Designing a helical binder for an acidic face of a Pseudomonas DUF1090 protein

The site on this DUF1090 domain-containing protein from Pseudomonas posed a mixed chemical problem. Its helical surface interleaved glutamates and aspartates with leucines, isoleucines and histidines, so a binder had to cover greasy patches while accommodating the negative charges beside them.

The target sequence was: MGGYANAQQGDTCEEQRAAIMNKIEHASAEGNTHKQSGLETALSYVNRYCSDRVSDKHEDRISRAESEVELRSNQLDAAIETDSPVLIKKYHAKLELALRKLEIAHGSTGQ

The starting design, a 69-residue minibinder, was: MKKESKESKKERRKVYKEAAEFTLKNIEKLLELLKKNGSKLSRSEKMVIIRILIKAAKWLFKLNLRLAQ

Here is the predicted structure of the unmutated complex.
């Protein structure tokens, strides 16, 4: 299924979406409904090829998830060092969520 | 001099137990992530996971000591 003609492998999905959306906006302003319809179809293929649910670049999601995991791990580490049950409860829950986000971010790479 | 109530001790031990169970479960998940995706992870990504694993081992040790008290 990865055989669709997307020749610009260097561009991120968000960059490709933005470029097509700009062209749709111009075609709409010109009243060119045939061009607009063709561009909307192209956008549909880009969304399908890049996954319909990607709102951010994949690498950015991984980087943000890693940063959050590091932050929450440091906070939990400090909470355990000071033996603060209130903070331990708070930050293990926050770290659990951060690790779930990291797992999801890595899982979207296919394996 | 501070006297902890039975209810407060029970809540504190519950927190330790839940944190220890969370820690063990996530060690297992992180090891699995390294095994299945190791060749696909950058050096930086691996180092984040390894740092968390080292901290998690320390946390598990400390939490279990407190539960033994």
């Amino acid at each position: 299924m990865g055989g669709y003609a997307n020749a610009q492998q260097g561009d991120t999905c968000e960059e490709q979406r933005a470029a097509i959306m700009n062209k749709i906006e111009h075609a709409s302003a010109e009243g060119n409904t045939h061009k607009q319809s063709g561009l909307e179809t192209a956008l549909s293929y880009v969304n399908r090829y890049c996954s319909d649910r990607v709102s951010d670049k994949h690498e950015d999601r991984i980087s943000r998830a890693e940063s959050e995991v590091e932050l929450r791990s440091n906070q939990l580490d400090a909470a355990i060092e000071t033996d603060s049950p209130v903070l331990i409860k708070k930050y293990h829950a926050k770290l659990e969520l951060a690790l779930r986000k990291l797992e999801i971010a890595h899982g979207s790479t296919g394996q | 001099m501070k006297k902890e109530s039975k209810e407060s001790k029970k809540e504190r031990r519950k927190v330790y137990k839940e944190a220890a169970e969370f820690t063990l479960k996530n060690i297992e998940k992180l090891l699995e992530l390294l095994k299945k995706n190791g060749s696909k992870l950058s050096r930086s990504e691996k180092m984040v996971i390894i740092r968390i694993l080292i901290k998690a081992a320390k946390w598990l040790f400390k939490l279990n000591l407190r539960l033994a008290q």

All structures and binding effects here were computed, and only experiments could confirm them. The binder laid two helices against the target, with its W59, in the second helix, resting among target S73, L76, D77, I80 and L95. Each candidate was made from the running best and compared with it.

The first candidate, R66V, was predicted to diminish binding sharply. Near the end of the second helix, the arginine had formed a salt bridge with target D83 and both touched target I80 and hydrogen-bonded to its backbone. Valine had neither the reach nor the polar groups for this, which probably explained why no reliable bound arrangement emerged.

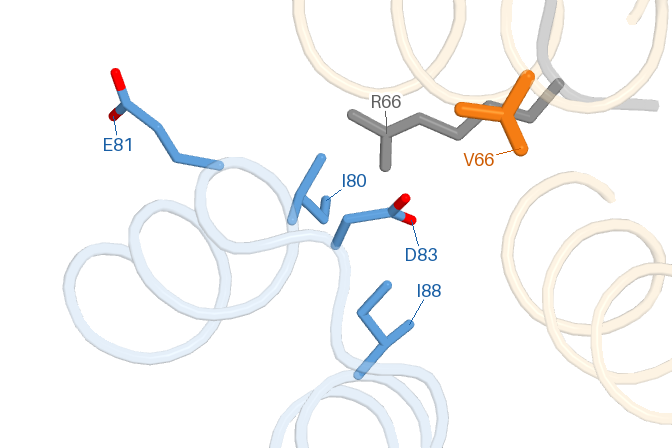
R66V is shown with the old side chain in gray, the new one in orange, and target I80, E81, D83 and I88 in blue. Throughout, dashed lines are the polar contacts of just the one model drawn; the text goes by what most predictions agree on, which may be fewer bonds.

With R12N+R51F+R66K, predicted affinity was far lower. Binder R12 had leaned on target P85, R51 had paired with target E70, and R66 had engaged target I80 and D83. The changes removed positive charge at 12 and 51, while lysine kept it at 66 with fewer hydrogen-bond donors. The complex could not be modelled with confidence, and no single change could be blamed.

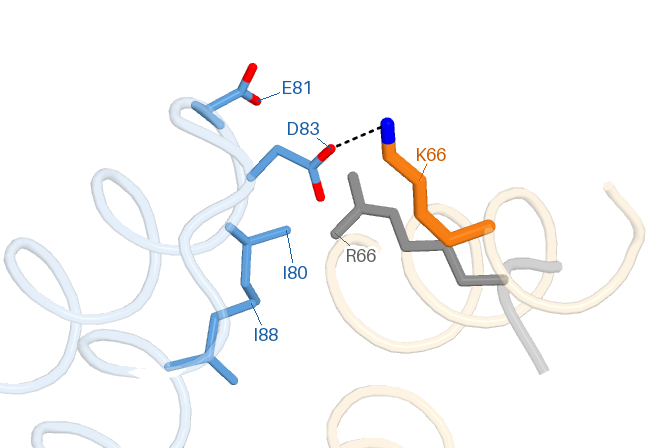
R66K is shown with target I80, E81, D83 and I88.

K40G left predicted affinity about the same. This lysine at the end of the first helix had only grazed target Q111, and glycine made no lasting contact, so little seemed to depend on the side chain. The starting design remained the running best.

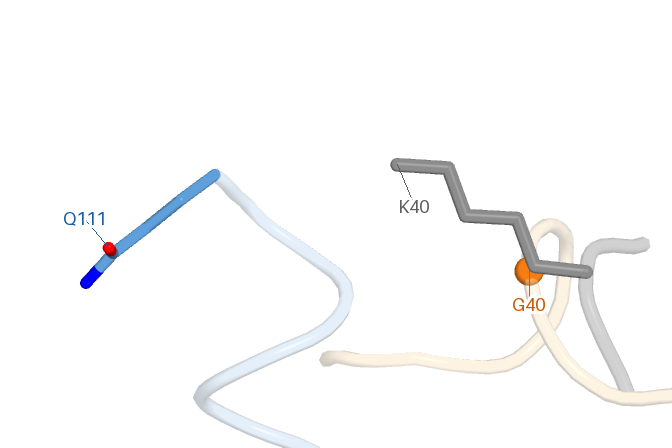
K40G is shown with target Q111.

E45Q was predicted to boost binding. In the second helix, the glutamate had lain against target I62, E66 and H106, placing its negative charge close to that of E66. Glutamine, similar in size but neutral, kept only the I62 contact. Relief of charge repulsion was the likely benefit, and this candidate became the running best.

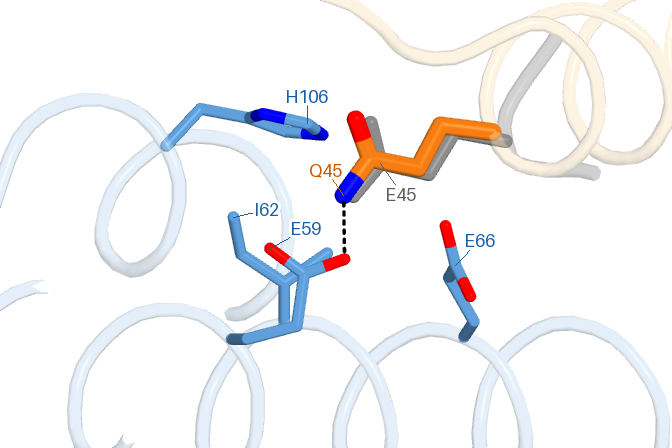
E45Q is shown with target E59, I62, E66 and H106.

For A19H, predicted affinity was lower. The first-helix alanine had sat against target H92, whereas histidine hydrogen-bonded to H92 and also reached target I88 and K89. Elsewhere, binder R12 gained a salt bridge to target D83 and binder K58 lost one to target E81. The added contacts did not explain the decline, though the ring may have crowded a space suited to alanine.

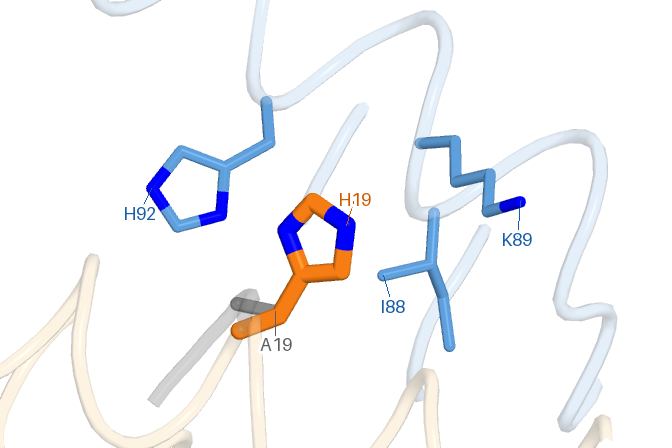
A19H is shown with target I88, K89 and H92.

R51V was predicted to diminish binding. The second-helix arginine had made a salt bridge with target E70, while the short, uncharged valine made no lasting contact. Losing that pairing was the simplest explanation, although binder K58 also parted from target E81.

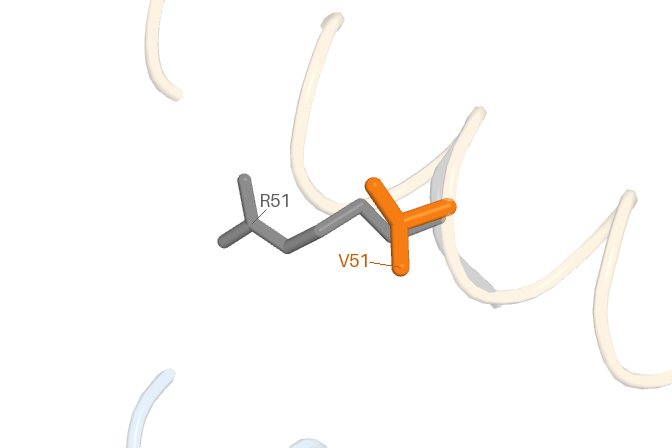
R51V is shown with the old binder laid onto the new pose and no target residue close enough to be drawn.

T23S made little difference to predicted binding. The first-helix threonine had brushed target H92, and the smaller serine fell out of contact. Binder F22 picked up target L95 and L99 as binder L30 let go of L99, an apparently even exchange.

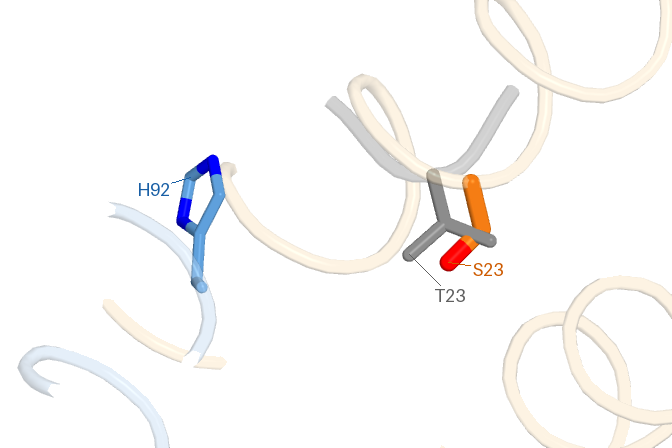
T23S is shown with target H92.

Predicted affinity was much lower with K55T. From the middle of the second helix, lysine had hydrogen-bonded to target S73 and N74. Threonine was probably too short to span that gap, and it also removed a positive charge from an acidic neighbourhood. No dependable binding geometry was found.

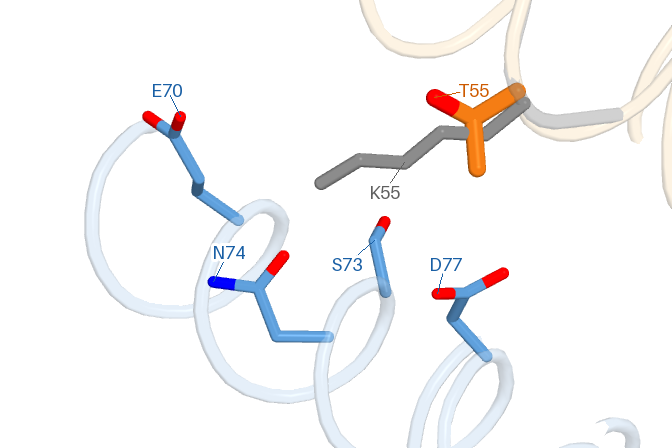
K55T is shown with target E70, S73, N74 and D77.

V48I was predicted to diminish binding. Both side chains rested against target E66 from the second helix, so the extra carbon found no new partner. Nearby, binder Q45 traded its contact with target I62 for a hydrogen bond to E66, while binder F22 gained target L95. The added bulk may have disturbed the fit, but the contacts gave no clear cause.

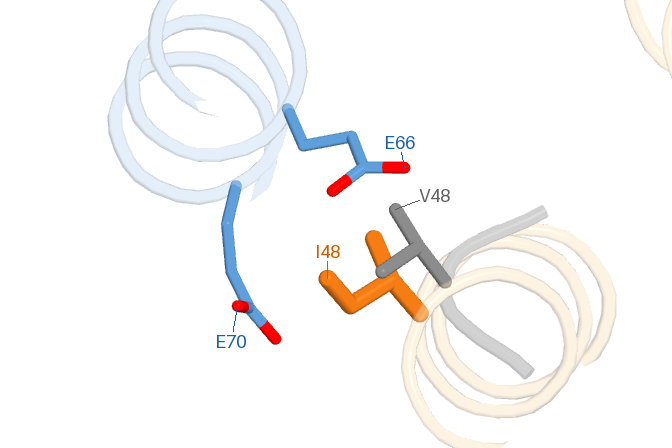
V48I is shown with target E66 and E70.

After V15T, predicted affinity was lower. The first-helix valine had nestled against target P85, I88 and K89, and threonine kept P85 and I88 but lost K89. Since the two side chains have nearly the same shape, the likely cost was placing a hydroxyl against a largely nonpolar patch.

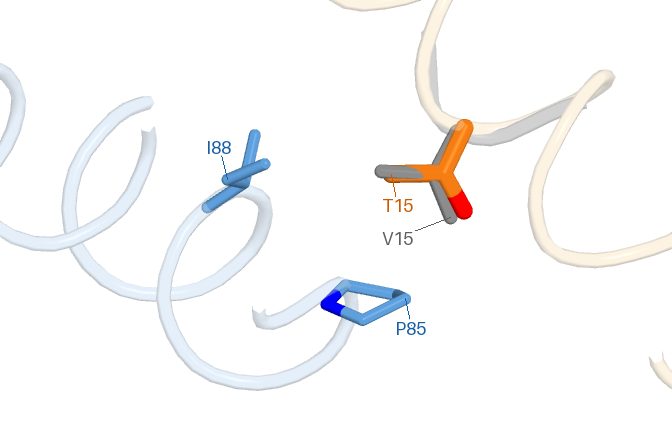
V15T is shown with target P85 and I88, with the old binder laid onto the new pose.

F22R was predicted to boost binding. In the running best, this first-helix phenylalanine had lain against target H92. Arginine preserved that contact and added a salt bridge to target E96, plausibly because its long chain could run past the histidine and deliver a charge to the acid. The gain came even though binder K58 lost its bridge to target E81, so that loss probably did not account for the earlier declines alone. The running best now carried E45Q+F22R.

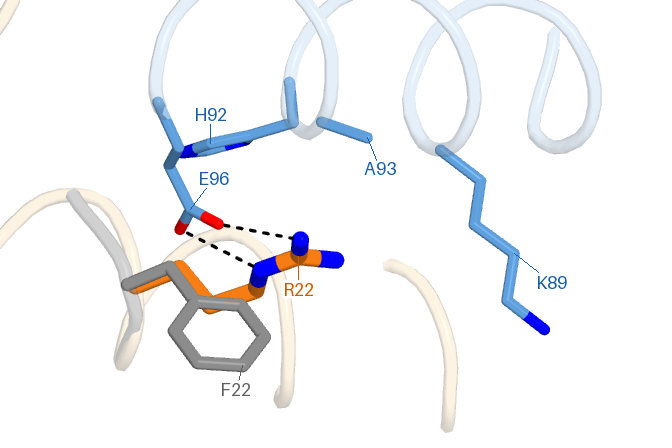
F22R is shown with target K89, H92, A93 and E96.

With K36N, predicted affinity was essentially unchanged. Late in the first helix, lysine had only skimmed target S108, T109 and G110, near the end of that chain. Asparagine made no persistent contact, and apparently little was lost.

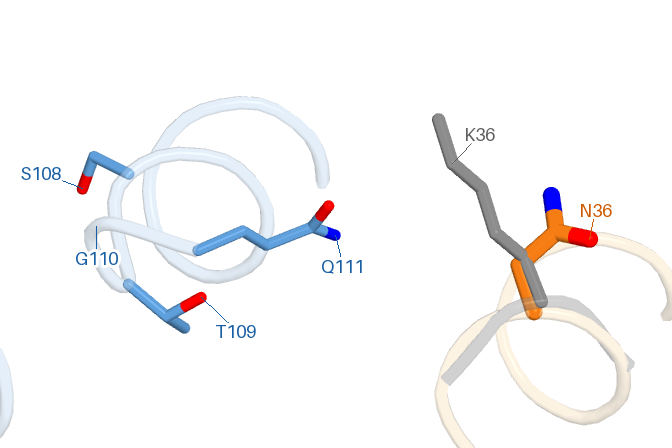
K36N is shown with target S108, T109, G110 and Q111.

K36S likewise had no clear effect on predicted binding. Serine also stayed clear of the target, supporting the view that this position was peripheral. A salt bridge appeared between binder R12 and target D83 without an evident benefit, and neither change at 36 was kept.

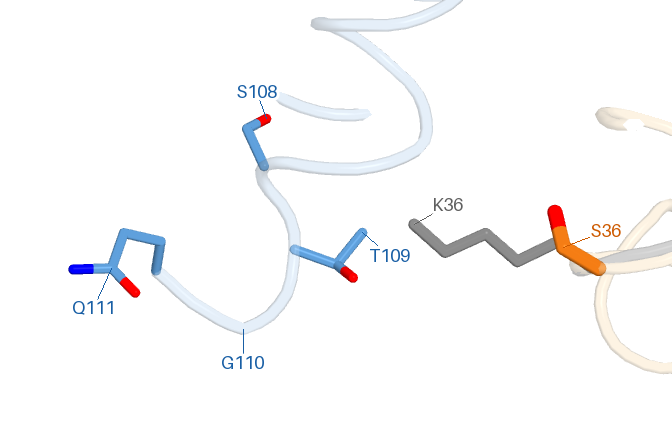
K36S is shown with target S108, T109, G110 and Q111.

For R12K+K29Q+L41M, predicted affinity was higher. In the first helix, K12 retained the arginine's contact with target P85 and added a salt bridge to target D83, while Q29 hydrogen-bonded to target E103, where lysine had made no stable contact. In the loop, flexible M41 settled against target H106, which leucine had by then only grazed. Binder Q45 also gained a hydrogen bond to target E59, and binder R66 lay against target I80. Any of these could have helped, and all three changes entered the running best together.

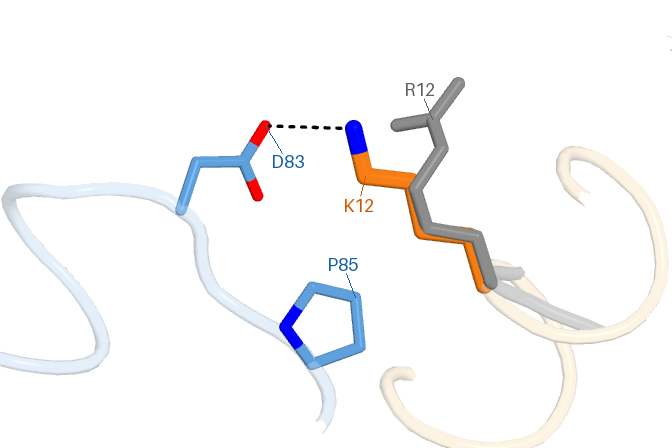
R12K is shown with target D83 and P85.

V15I+Q45H+I52Q left predicted affinity roughly level. Binder I15 touched target P85 as valine had. H45 kept the glutamine's contacts with target E59, I62 and H106 and added a hydrogen bond to target E66. Q52 stayed against target V69 while hydrogen-bonding to target E70 and S73. The new bonds may only have repaid the cost of taking polar groups out of water, and the changes were not kept.

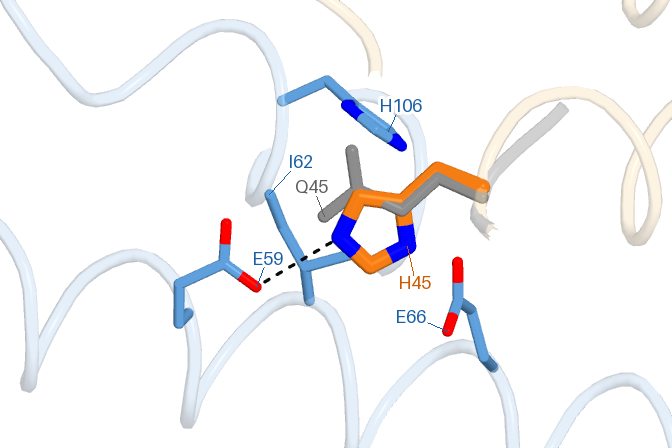
Q45H is shown with target E59, I62, E66 and H106.

R22Y+N26Q+K55Q was predicted to diminish binding. Binder Y22 still touched target H92 but lost the salt bridge to target E96. Binder N26 had hydrogen-bonded to H92 and E96, whereas the longer Q26 bonded to the H92 backbone and lay against target L95 as well as L99. Binder Q55 held target S73 but released N74. Binder Q29 and K58 also lost their links to target E103 and D77, respectively. Weaker pairing with the acids was a plausible cause, though the changes could not be separated.

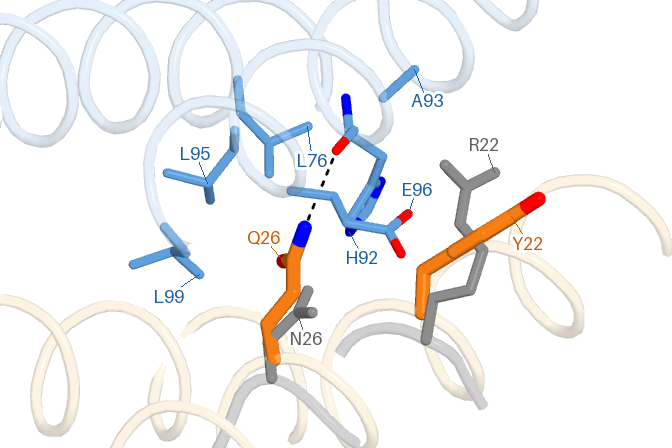
N26Q and R22Y are shown with target L76, H92, A93, L95, E96 and L99.

Predicted binding hardly moved with E32R. Neither side chain at this first-helix position made a sustained contact with the target. Even a full charge reversal seemed to offer little without a partner to pair with.

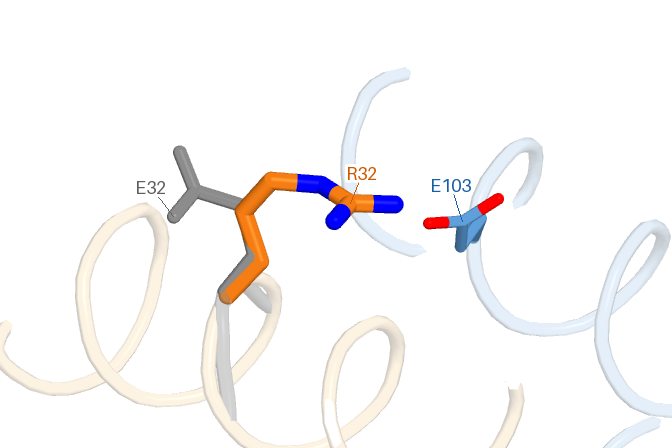
E32R is shown with target E103.

L33I gave about the same predicted affinity. The first-helix leucine had touched target L102, E103 and H106, and isoleucine, branching nearer the backbone, kept E103 and H106. Binder K58 also lost its salt bridge to target D77. Neither loss appeared costly, but the running best retained leucine.

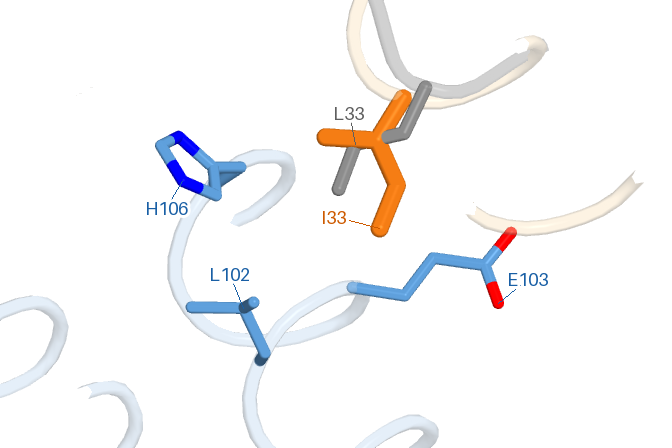
L33I is shown with target L102, E103 and H106.

T23V+Q29L+L33F had no appreciable effect on predicted binding. Binder V23 brushed target H92 as threonine had, L29 gave up the hydrogen bond to target E103, and F33 touched target E103 and H106 but not L102. Elsewhere, binder Y16 gained target I88, binder N26 and L30 left target L99, and binder Q45 lost its bond to target E59. The contacts did not explain the even result, which cast doubt on how much the Q29 bond contributed.

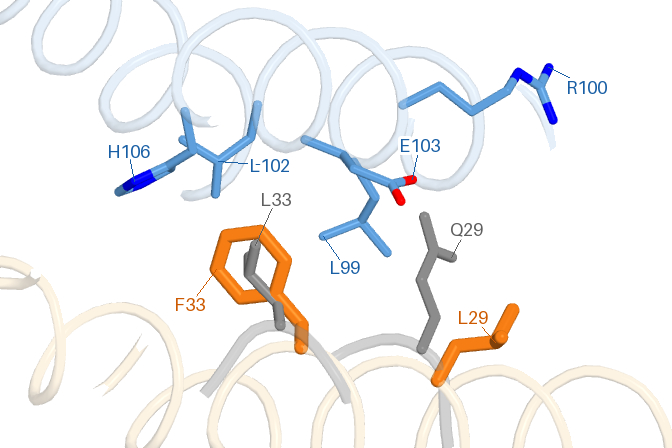
L33F and Q29L are shown with target L99, R100, L102, E103 and H106.

The best design overall carried R12K+F22R+K29Q+L41M+E45Q. Its predicted affinity was far higher than that of the starting design, and its interface was modelled with confidence.

Its sequence was: MKKESKESKKEKRKVYKEAAERTLKNIEQLLELLKKNGSKMSRSQKMVIIRILIKAAKWLFKLNLRLAQ

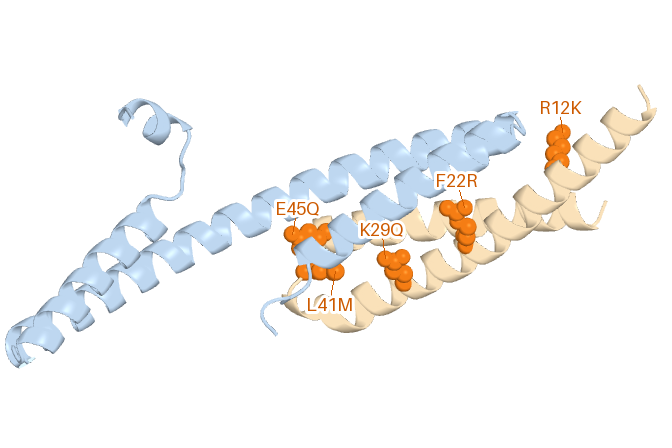
The final complex is shown with the target in pale blue, the binder in pale orange, and the side chains that differ from the start as orange spheres.

The predictions favored long, positively charged binder side chains placed where they could reach specific polar partners. R66, facing target I80 and D83, and K55, facing target S73 and N74, were the costliest to replace singly. R51 against target E70 and R22 against target H92 and E96 also counted. At binder position 45, near target E66, neutral glutamine was preferred to glutamate, and histidine was tolerated in combination. Binder K12, Q29 and M41 were favored only as a group.

Between the charges, the predictions favored closely fitting nonpolar side chains: valine at binder position 15 against target P85, alanine at 19, and valine at 48 against target E66. Binder W59 and the pairing of binder K62 with target E81 were present in both the starting and final designs but went untested. Position 33 accepted other hydrophobic shapes, while 23, 32, 36 and 40 seemed to matter little. The things to avoid were an acid facing target E66, short replacements at binder positions 51, 55 and 66, a hydroxyl at 15, and extra bulk at 19 or 48.